Interviewer: How can a nanobody grip a surface that mixes greasy side chains with charges and polar groups, which need partners once water is displaced? Our target is the putative pre-16S rRNA nuclease of Bacteroides thetaiotaomicron.

Target sequence: MSRIVAIDYGRKRTGIAVSDTLQLIANGLTTVPTHELLNFIGGYVAKEPVERIIIGLPKQMNNEASENMKNIEPFVRSLKKRFPELPVEYVDERFTSVLAHRTMLEAGLKKKDRQNKALVDEISATIILQTYLESKRF

Starting nanobody: EVQLVESGGGLVQPGGSLTLSCAASGFTFILYQLAWYRQAPGKKRELVAFINIVGIATYMDSVKGRFTISRDNAKNSVYLQMNSLRAEDTAVYYCAAIPLRSLDTSWGQGTLVTVSS

Predicted starting complex, target first:
């Protein structure tokens, strides 16, 4: 068994979640500046057993989602070139960001906007990963 | 400081039911994933059920269809409904809180469930 890495790709910041090696629990790993994403994943995959990377598809509700898709394709192409044996899979996680944001508002978190954005990205990546893990189980 | 207090354990006959409760304090409950683990004598602690921050649940195969995990964010509580109990479910059951950025699990003291005639 090895880990699955989930990526919630953003234009400026990207949320990352990882599973345990038994693929039972999804947990947030970090949020990174998107321009550092390929190097971060490269370092992580070199040190940890990773079986698969999954990437949430952008939200289809605005132009921002469309622009993210333009950036995701080159990233995935670079990732596959560097790690040709590592499967990369897209998953459709519409409304994941909205759900994560609502969860933080219900908790009464009136913290700094920037900290909330990073937390939203991590929560979104965790939701993507947990949903994926459940779909693979009987 | 994270505090988890389990209750609801006890002696029950095979085929019976129990509801375990875990009251949580000392952290922002809605930002934590919650779980029930159990440890039978002579065995390692094992995951029984897991519920993420949006309420999606995962179960070990041997309890699927019999156990239900739920969370009540208004009461800062997580529950385990255990139905159709079997002797092999006998264990100390632990509530666990798992922060998003870490696998540093916080544990309760445990509550004993004994399934016996």
């Amino acid at each position: 068994m090895s880990r699955i890495v989930a990526i919630d790709y953003g234009r400026k910041r990207t949320g990352i979640a990882v599973s345990d090696t038994l693929q039972l629990i999804a947990n947030g790993l970090t949020t990174v500046p998107t321009h550092e994403l390929l190097n971060f994943i490269g370092g992580y995959v070199a040190k940890e057993p990773v079986e698969r990377i999954i990437i949430g598809l952008p939200k289809q509700m605005n132009n921002e989602a469309s622009e993210n898709m333009k950036n995701i394709e080159p990233f995935v192409r670079s990732l596959k070139k560097r790690f040709p044996e590592l499967p990369v899979e897209y998953v459709d996680e519409r409304f994941t960001s909205v759900l994560a944001h609502r969860t933080m508002l219900e908790a009464g978190l009136k913290k700094k906007d920037r900290q909330n954005k990073a937390l939203v990205d991590e929560i979104s990546a965790t939701i993507i990963l947990q949903t994926y893990l459940e779909s693979k189980r009987f | 400081e994270v505090q988890l207090v389990e209750s609801g354990g006890g002696l029950v006959q095979p085929g019976g039911s129990l509801t375990l409760s875990c009251a949580a304090s000392g952290f922002t409950f809605i930002l934590y994933q919650l779980a029930w683990y159990r440890q039978a004598p002579g065995k390692k602690r094992e995951l029984v059920a897991f519920i993420n921050i949006v309420g999606i649940a995962t179960y070990m195969d041997s309890v699927k269809g019999r156990f239900t995990i739920s969370r009540d964010n208004a009461k800062n509580s997580v529950y385990l409904q255990m139905n159709s109990l079997r002797a092999e479910d006998t264990a100390v059951y632990y509530c666990a809180a798992i922060p998003l950025r870490s696998l540093d699990t916080s544990w309760g003291q445990g509550t004993l469930v004994t399934v016996s005639s």

Designer: It has to match both shape and chemistry. Every structure and outcome here is a computed prediction, not a laboratory measurement.

Interviewer: The starting binder has no reliable pose, hence no contacts to trust. Is its Ile30→Asn + Pro99→His + Arg101→Asn mutant a stronger binder?

Designer: No, it is predicted to fare just as poorly, still without a settled position.

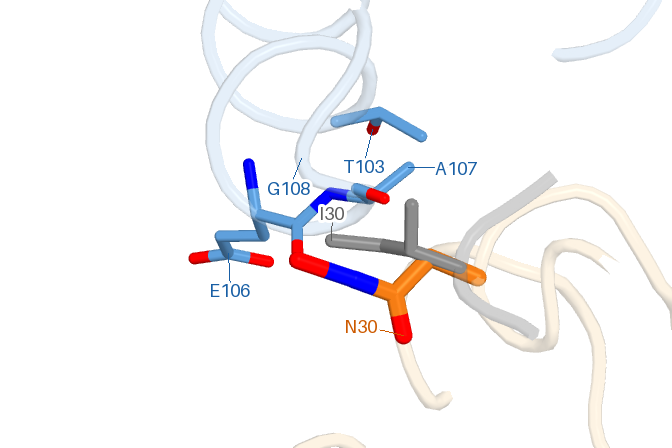
Ile30→Asn near target Thr103, Glu106 and Ala107, with the old side chain gray, the new one orange and target residues blue. The close-ups each come from a single predicted structure, whose polar contacts are dashed; the text follows the consensus of the predictions, so the two can differ.

Interviewer: Is complex formation favoured or disfavoured by Ile30→Ser + Gln33→Tyr + Thr58→Asn?

Designer: Neither, in the prediction. The placement remains uncertain.

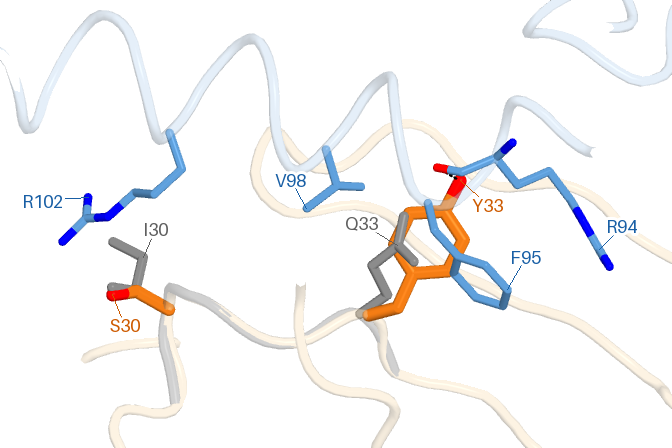
Gln33→Tyr + Ile30→Ser near target Arg94, Phe95 and Val98, with the old binder overlaid on the new pose.

Interviewer: What's the verdict on Leu31→Trp?

Designer: Neutral. Predicted binding stays poor, and the larger CDR1 side chain brings no convincing pose.

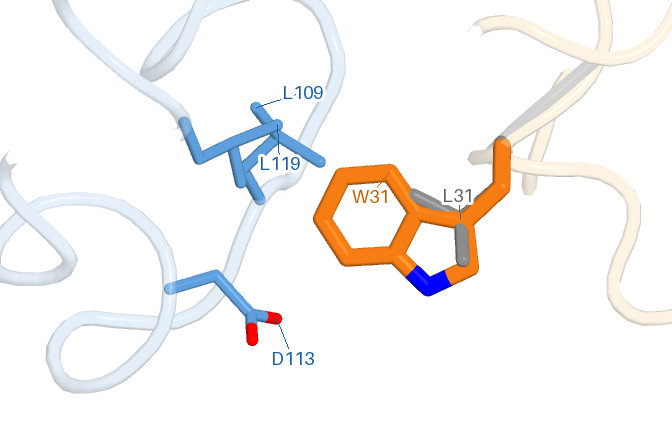
Leu31→Trp near target Leu109, Asp113 and Leu119, with the old binder overlaid on the new pose.

Interviewer: Does Asn52→His, in CDR2, improve affinity?

Designer: Yes, predicted affinity improves greatly. A defined pose appears, with His52 hydrogen-bonding to target Thr126 and resting against it, Ile127 and Gln130. A ring offering both polarity and packing surface plausibly suits this mixed stretch of helix. This mutant becomes the parent for further mutations.

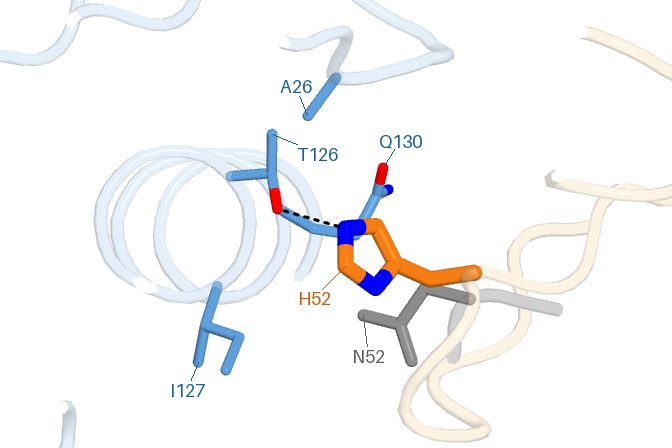
Asn52→His with target Thr126, Ile127 and Gln130.

Interviewer: In CDR3, Leu100 touches target Ile123 and makes a backbone hydrogen bond with Gly28. Is binding tighter, looser or the same with Leu100→Phe?

Designer: About the same, as modelled. The ring reaches target Gly28, Leu119, Glu122, Ile123 and Thr126, but binder residues 30, 31 and 52 lose some packing, perhaps cancelling the gain. The parent stays.

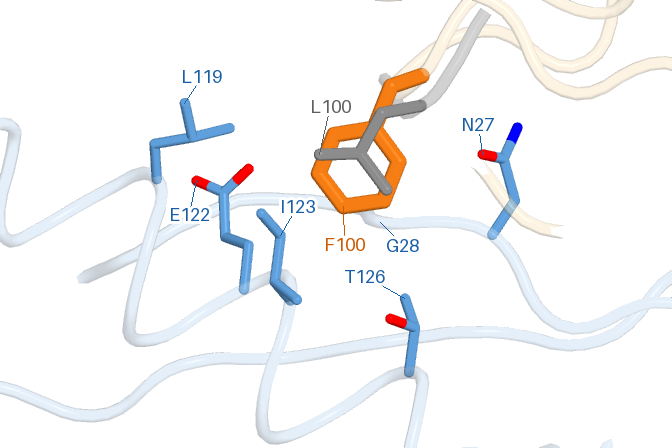
Leu100→Phe with target Gly28, Leu119, Glu122 and Ile123.

Interviewer: Binder Leu31 lies against target Leu109. Could Leu31→Trp weaken the interaction in this parent?

Designer: Unlikely; it is predicted to stay similar. Tryptophan adds target Met104, Leu119 and Ile123, while some packing elsewhere disappears. Leucine is retained.

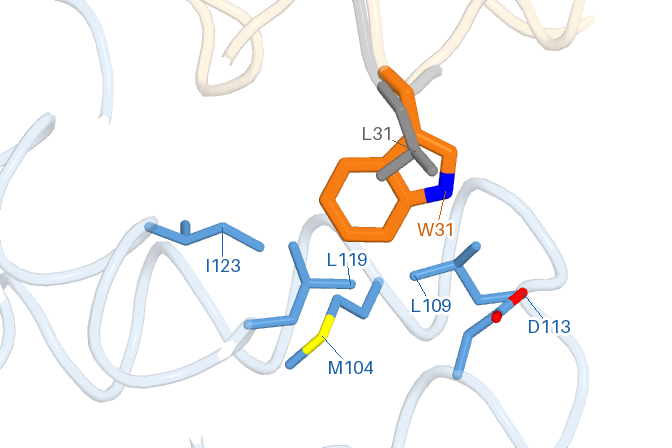
Leu31→Trp with target Met104, Leu109, Leu119 and Ile123.

Interviewer: In CDR2, Ile53 meets target Ile123, Val54 meets target Thr103 and Ile127, and Ala57 grazes target Glu134. Is Ile53→Thr + Val54→Thr + Ala57→Met a stronger binder?

Designer: No, it is predicted to be far weaker, with no dependable pose. Putting hydroxyls against hydrophobic helix residues may be costly, though methionine could share the blame.

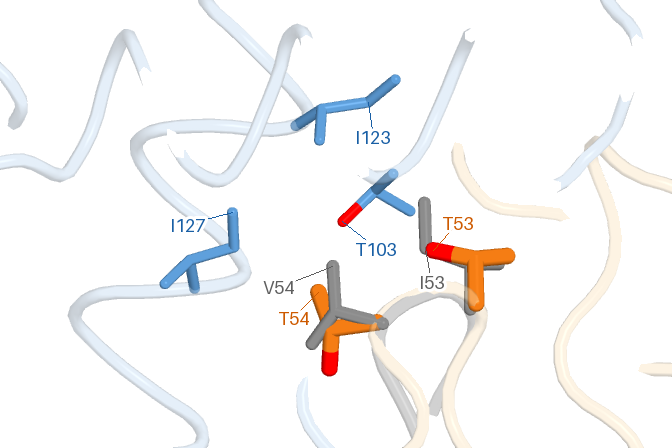
Ile53→Thr + Val54→Thr with target Thr103, Ile123 and Ile127.

Interviewer: The parent's Ile30 contacts target Ala107 and Leu109, its Ala57 skims target Glu134, and its Ser102 makes a backbone hydrogen bond to target Asn27. Is complex formation favoured or disfavoured by Ile30→His + Ala57→Tyr + Ser102→Thr?

Designer: Disfavoured, by prediction, so the parent stands. His30 hydrogen-bonds to the backbone of target Gly108 but leaves Leu109, while the other two keep their contacts. Binder His52 loses its bond to target Thr126, which may contribute.

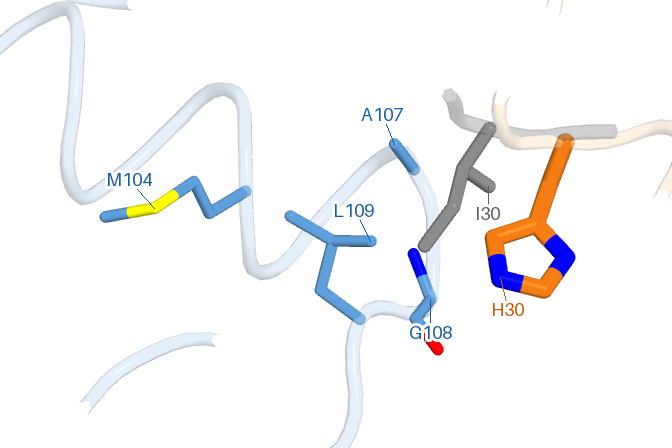
Ile30→His with target Ala107, Gly108 and Leu109.

Interviewer: Binder Gln33 hydrogen-bonds to target Ala26's backbone, Ile56 touches target Gln130, and Leu103 touches target Asn27. What's the verdict on Gln33→Asn + Ile56→Leu + Leu103→Phe?

Designer: Favourable: predicted binding improves, making this the parent. Asn33 bonds to target Asn27, Leu56 stays against target Gln130, and Phe103 spreads across target Val18, Ser19, Asp20, Ile25 and Asn27. The broad ring may cover that strand and loop better, but its effect isn't isolated.

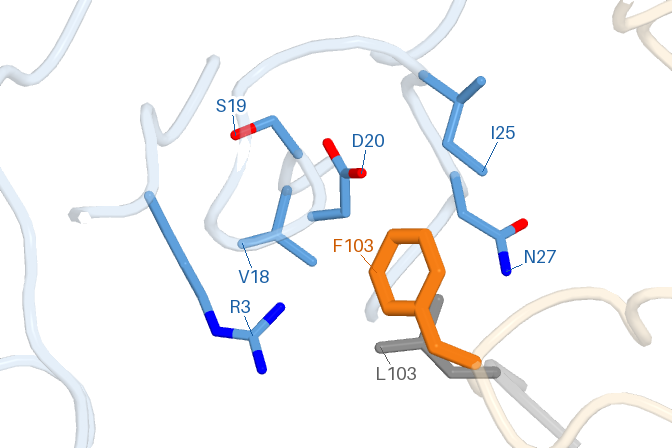
Leu103→Phe with target Val18, Ser19, Asp20, Ile25 and Asn27.

Interviewer: Now binder Ile30 rests on target Leu109, His52 only brushes target Ala26 and Thr126, and Leu100 skims target Asn27, Gly28, Leu119 and Glu122. Does Ile30→Ser + His52→Asn + Leu100→Phe improve affinity?

Designer: Yes, computed affinity rises sharply, and all three are carried forward. Phe100 settles against target Asn27, Gly28, Leu119, Glu122 and Ile123, while Ser30 and Asn52 make only glancing contact. The ring probably fills space between strand and helix. Histidine at 52, so useful earlier, appears dispensable here.

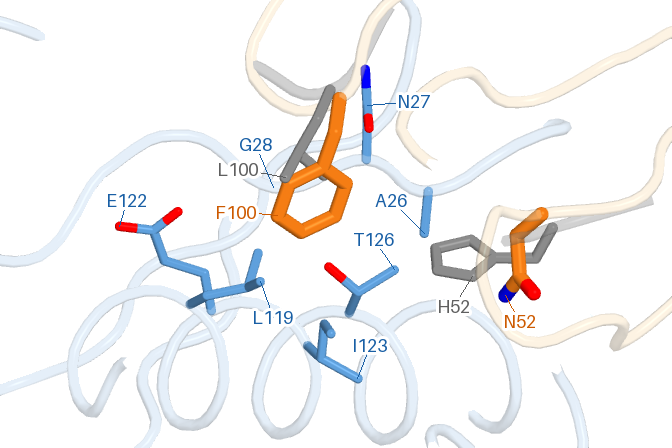
Leu100→Phe + His52→Asn with target Asn27, Leu119, Ile123 and Thr126.

Interviewer: Alongside that ring, binder Pro99 makes a backbone hydrogen bond to target Asn27, and Asn52 grazes target Thr126. Give a verdict on Asn52→Thr + Pro99→Thr + Phe100→Thr: tighter, looser or the same?

Designer: Far looser, as predicted, with no trustworthy pose. Losing the ring's packing and proline's rigidity together may unsettle CDR3, though the three effects can't be separated.

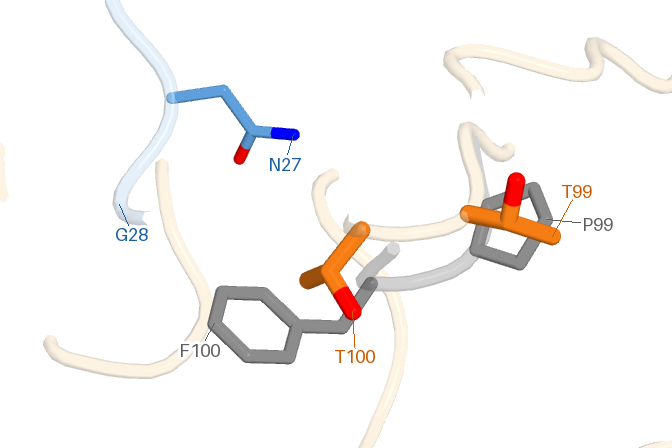
Pro99→Thr + Phe100→Thr near target Asn27 and Gly28, with the old binder overlaid on the new pose.

Interviewer: Back in the parent, with that bond to target Asn27, could Pro99→Tyr alone weaken the interaction?

Designer: Yes, it is expected to weaken it greatly. Tyr99 keeps the backbone bond, so the local contacts don't explain the drop. Proline may hold the loop in shape, and it stays.

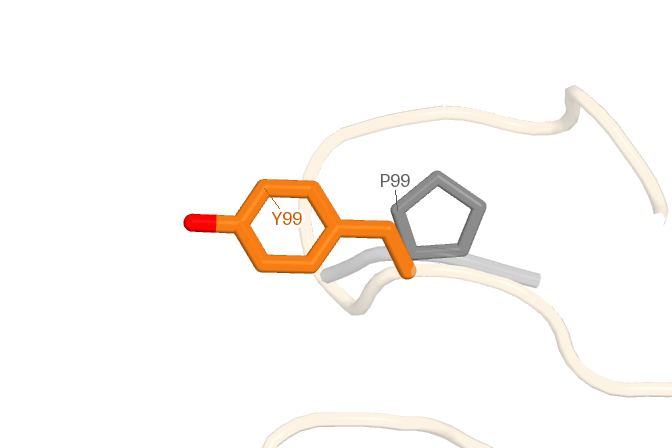
Pro99→Tyr, with no target residue near enough to draw.

Interviewer: Binder Arg101 pairs backbones with target Gly28 and lies against Glu122, forming a salt bridge. Is the Arg101→Asn mutant a stronger binder?

Designer: No, it is modelled as weaker. Asn101 merely brushes target Asn27, Gly28, Leu29 and Glu122. Binder Phe100 takes over the backbone pairing, which points to the missing salt bridge as the likely cost.

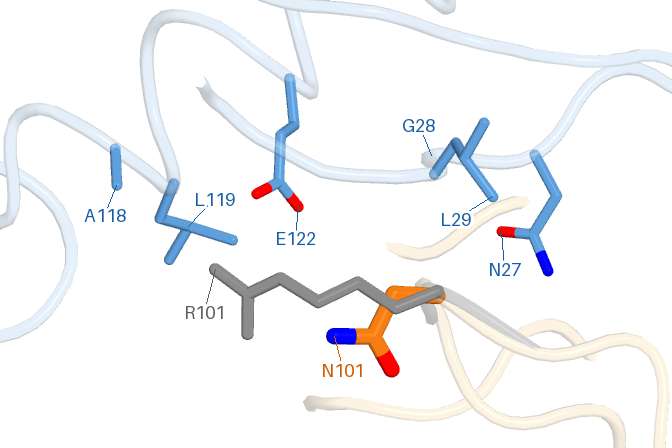
Arg101→Asn with target Gly28, Leu29 and Glu122.

Interviewer: The parent's Phe100 still spans from target Asn27 and Gly28 to the helix. Is complex formation favoured or disfavoured by Phe100→Leu?

Designer: Disfavoured, the prediction says. Leucine scarcely reaches target Asn27, Gly28 and Leu119, and hydrogen bonds to target Arg137 vanish. The ring's bulk seems to matter in this parent, although the two residues were interchangeable in an earlier one.

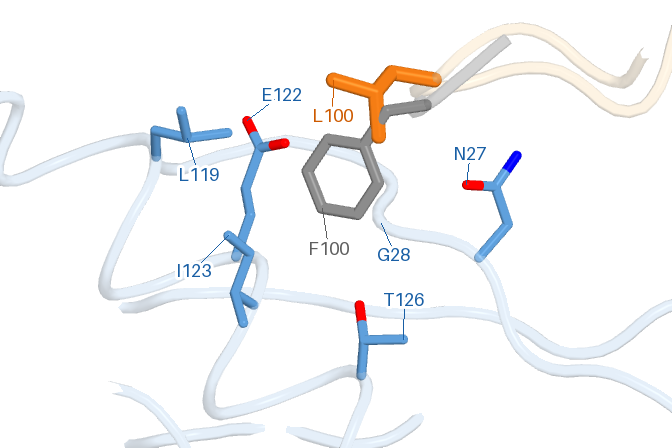
Phe100→Leu with target Asn27, Gly28, Leu119 and Ile123.

Interviewer: With Phe100 still in that position, the parent's Ser30 grazes target Leu109 and its Leu56 leans on target Ile127. What's the verdict on Ser30→Ile + Leu56→Ile + Phe100→Leu?

Designer: Unfavourable, with weaker predicted binding. Ile30 regains packing against target Leu109, but Ile56 and Leu100 make only light contact. Losing the ring could be explanation enough, given its effect alone.

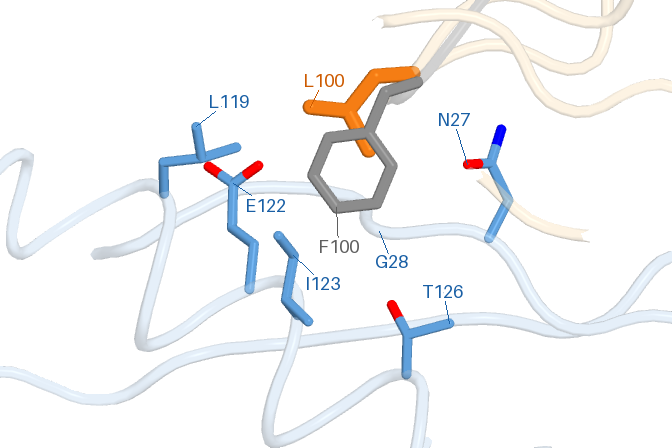
Phe100→Leu in the triple mutant, with target Gly28, Leu119 and Glu122.

Interviewer: In the same parent, Ser30 skims target Leu109, Asn33 bonds to target Asn27, and Arg101 pairs with target Glu122. Does Ser30→Met + Asn33→Gln + Arg101→Asp improve affinity?

Designer: No, predicted affinity drops steeply. Met30 reaches target Thr103, Glu106 and Ala107, and Gln33 bonds to target Ala26 and Asn27, but Asp101 puts a negative charge beside target Glu122. Repulsion replacing attraction would fit a larger loss than asparagine causes, though the other mutations may contribute.

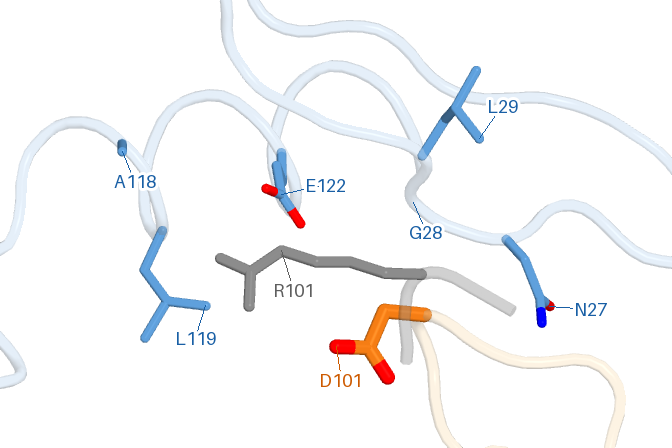
Arg101→Asp with target Gly28, Leu119 and Glu122.

Interviewer: Which design comes out best overall?

Designer: The one carrying Ile30→Ser + Gln33→Asn + Ile56→Leu + Leu100→Phe + Leu103→Phe, with position 52 back to asparagine. It has a confidently modelled interface and far better predicted binding than the start.

Its sequence: EVQLVESGGGLVQPGGSLTLSCAASGFTFSLYNLAWYRQAPGKKRELVAFINIVGLATYMDSVKGRFTISRDNAKNSVYLQMNSLRAEDTAVYYCAAIPFRSFDTSWGQGTLVTVSS

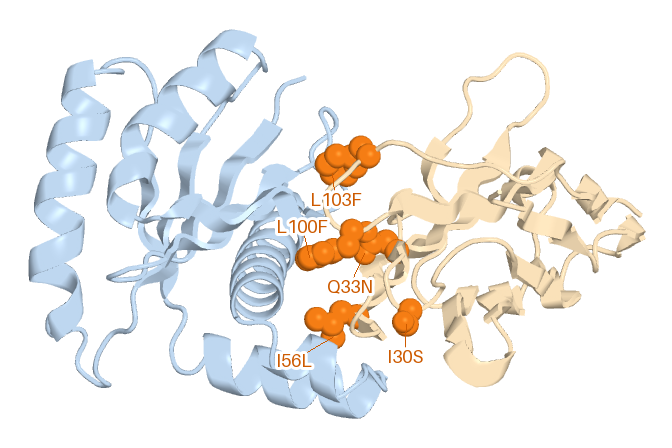
The whole final complex, with the target pale blue, the binder pale orange and side chains that differ from the start as orange spheres.

Interviewer: So what does this target want from a binder?

Designer: The predictions favour a CDR3 whose backbone hydrogen-bonds to target Asn27 and Gly28. In that loop they favour proline at 99, probably for shape, phenylalanine at 100 between strand and helix, and arginine at 101 opposite target Glu122. Binder Phe103, covering the patch around target Val18 and Ile25, and binder Asn33, bonding to target Asn27, also fit, though neither is tested alone.

In CDR2, they favour aliphatic side chains at 53, 54 and 56 against target Met104, Ile123 and Ile127, with binder Thr58 bonding to target Glu134 and Arg137. They argue against making that hydrophobic patch polar, replacing Pro99, shrinking Phe100 or putting an acid at 101. Extra contacts alone, as with tryptophan at 31, need not improve predicted binding.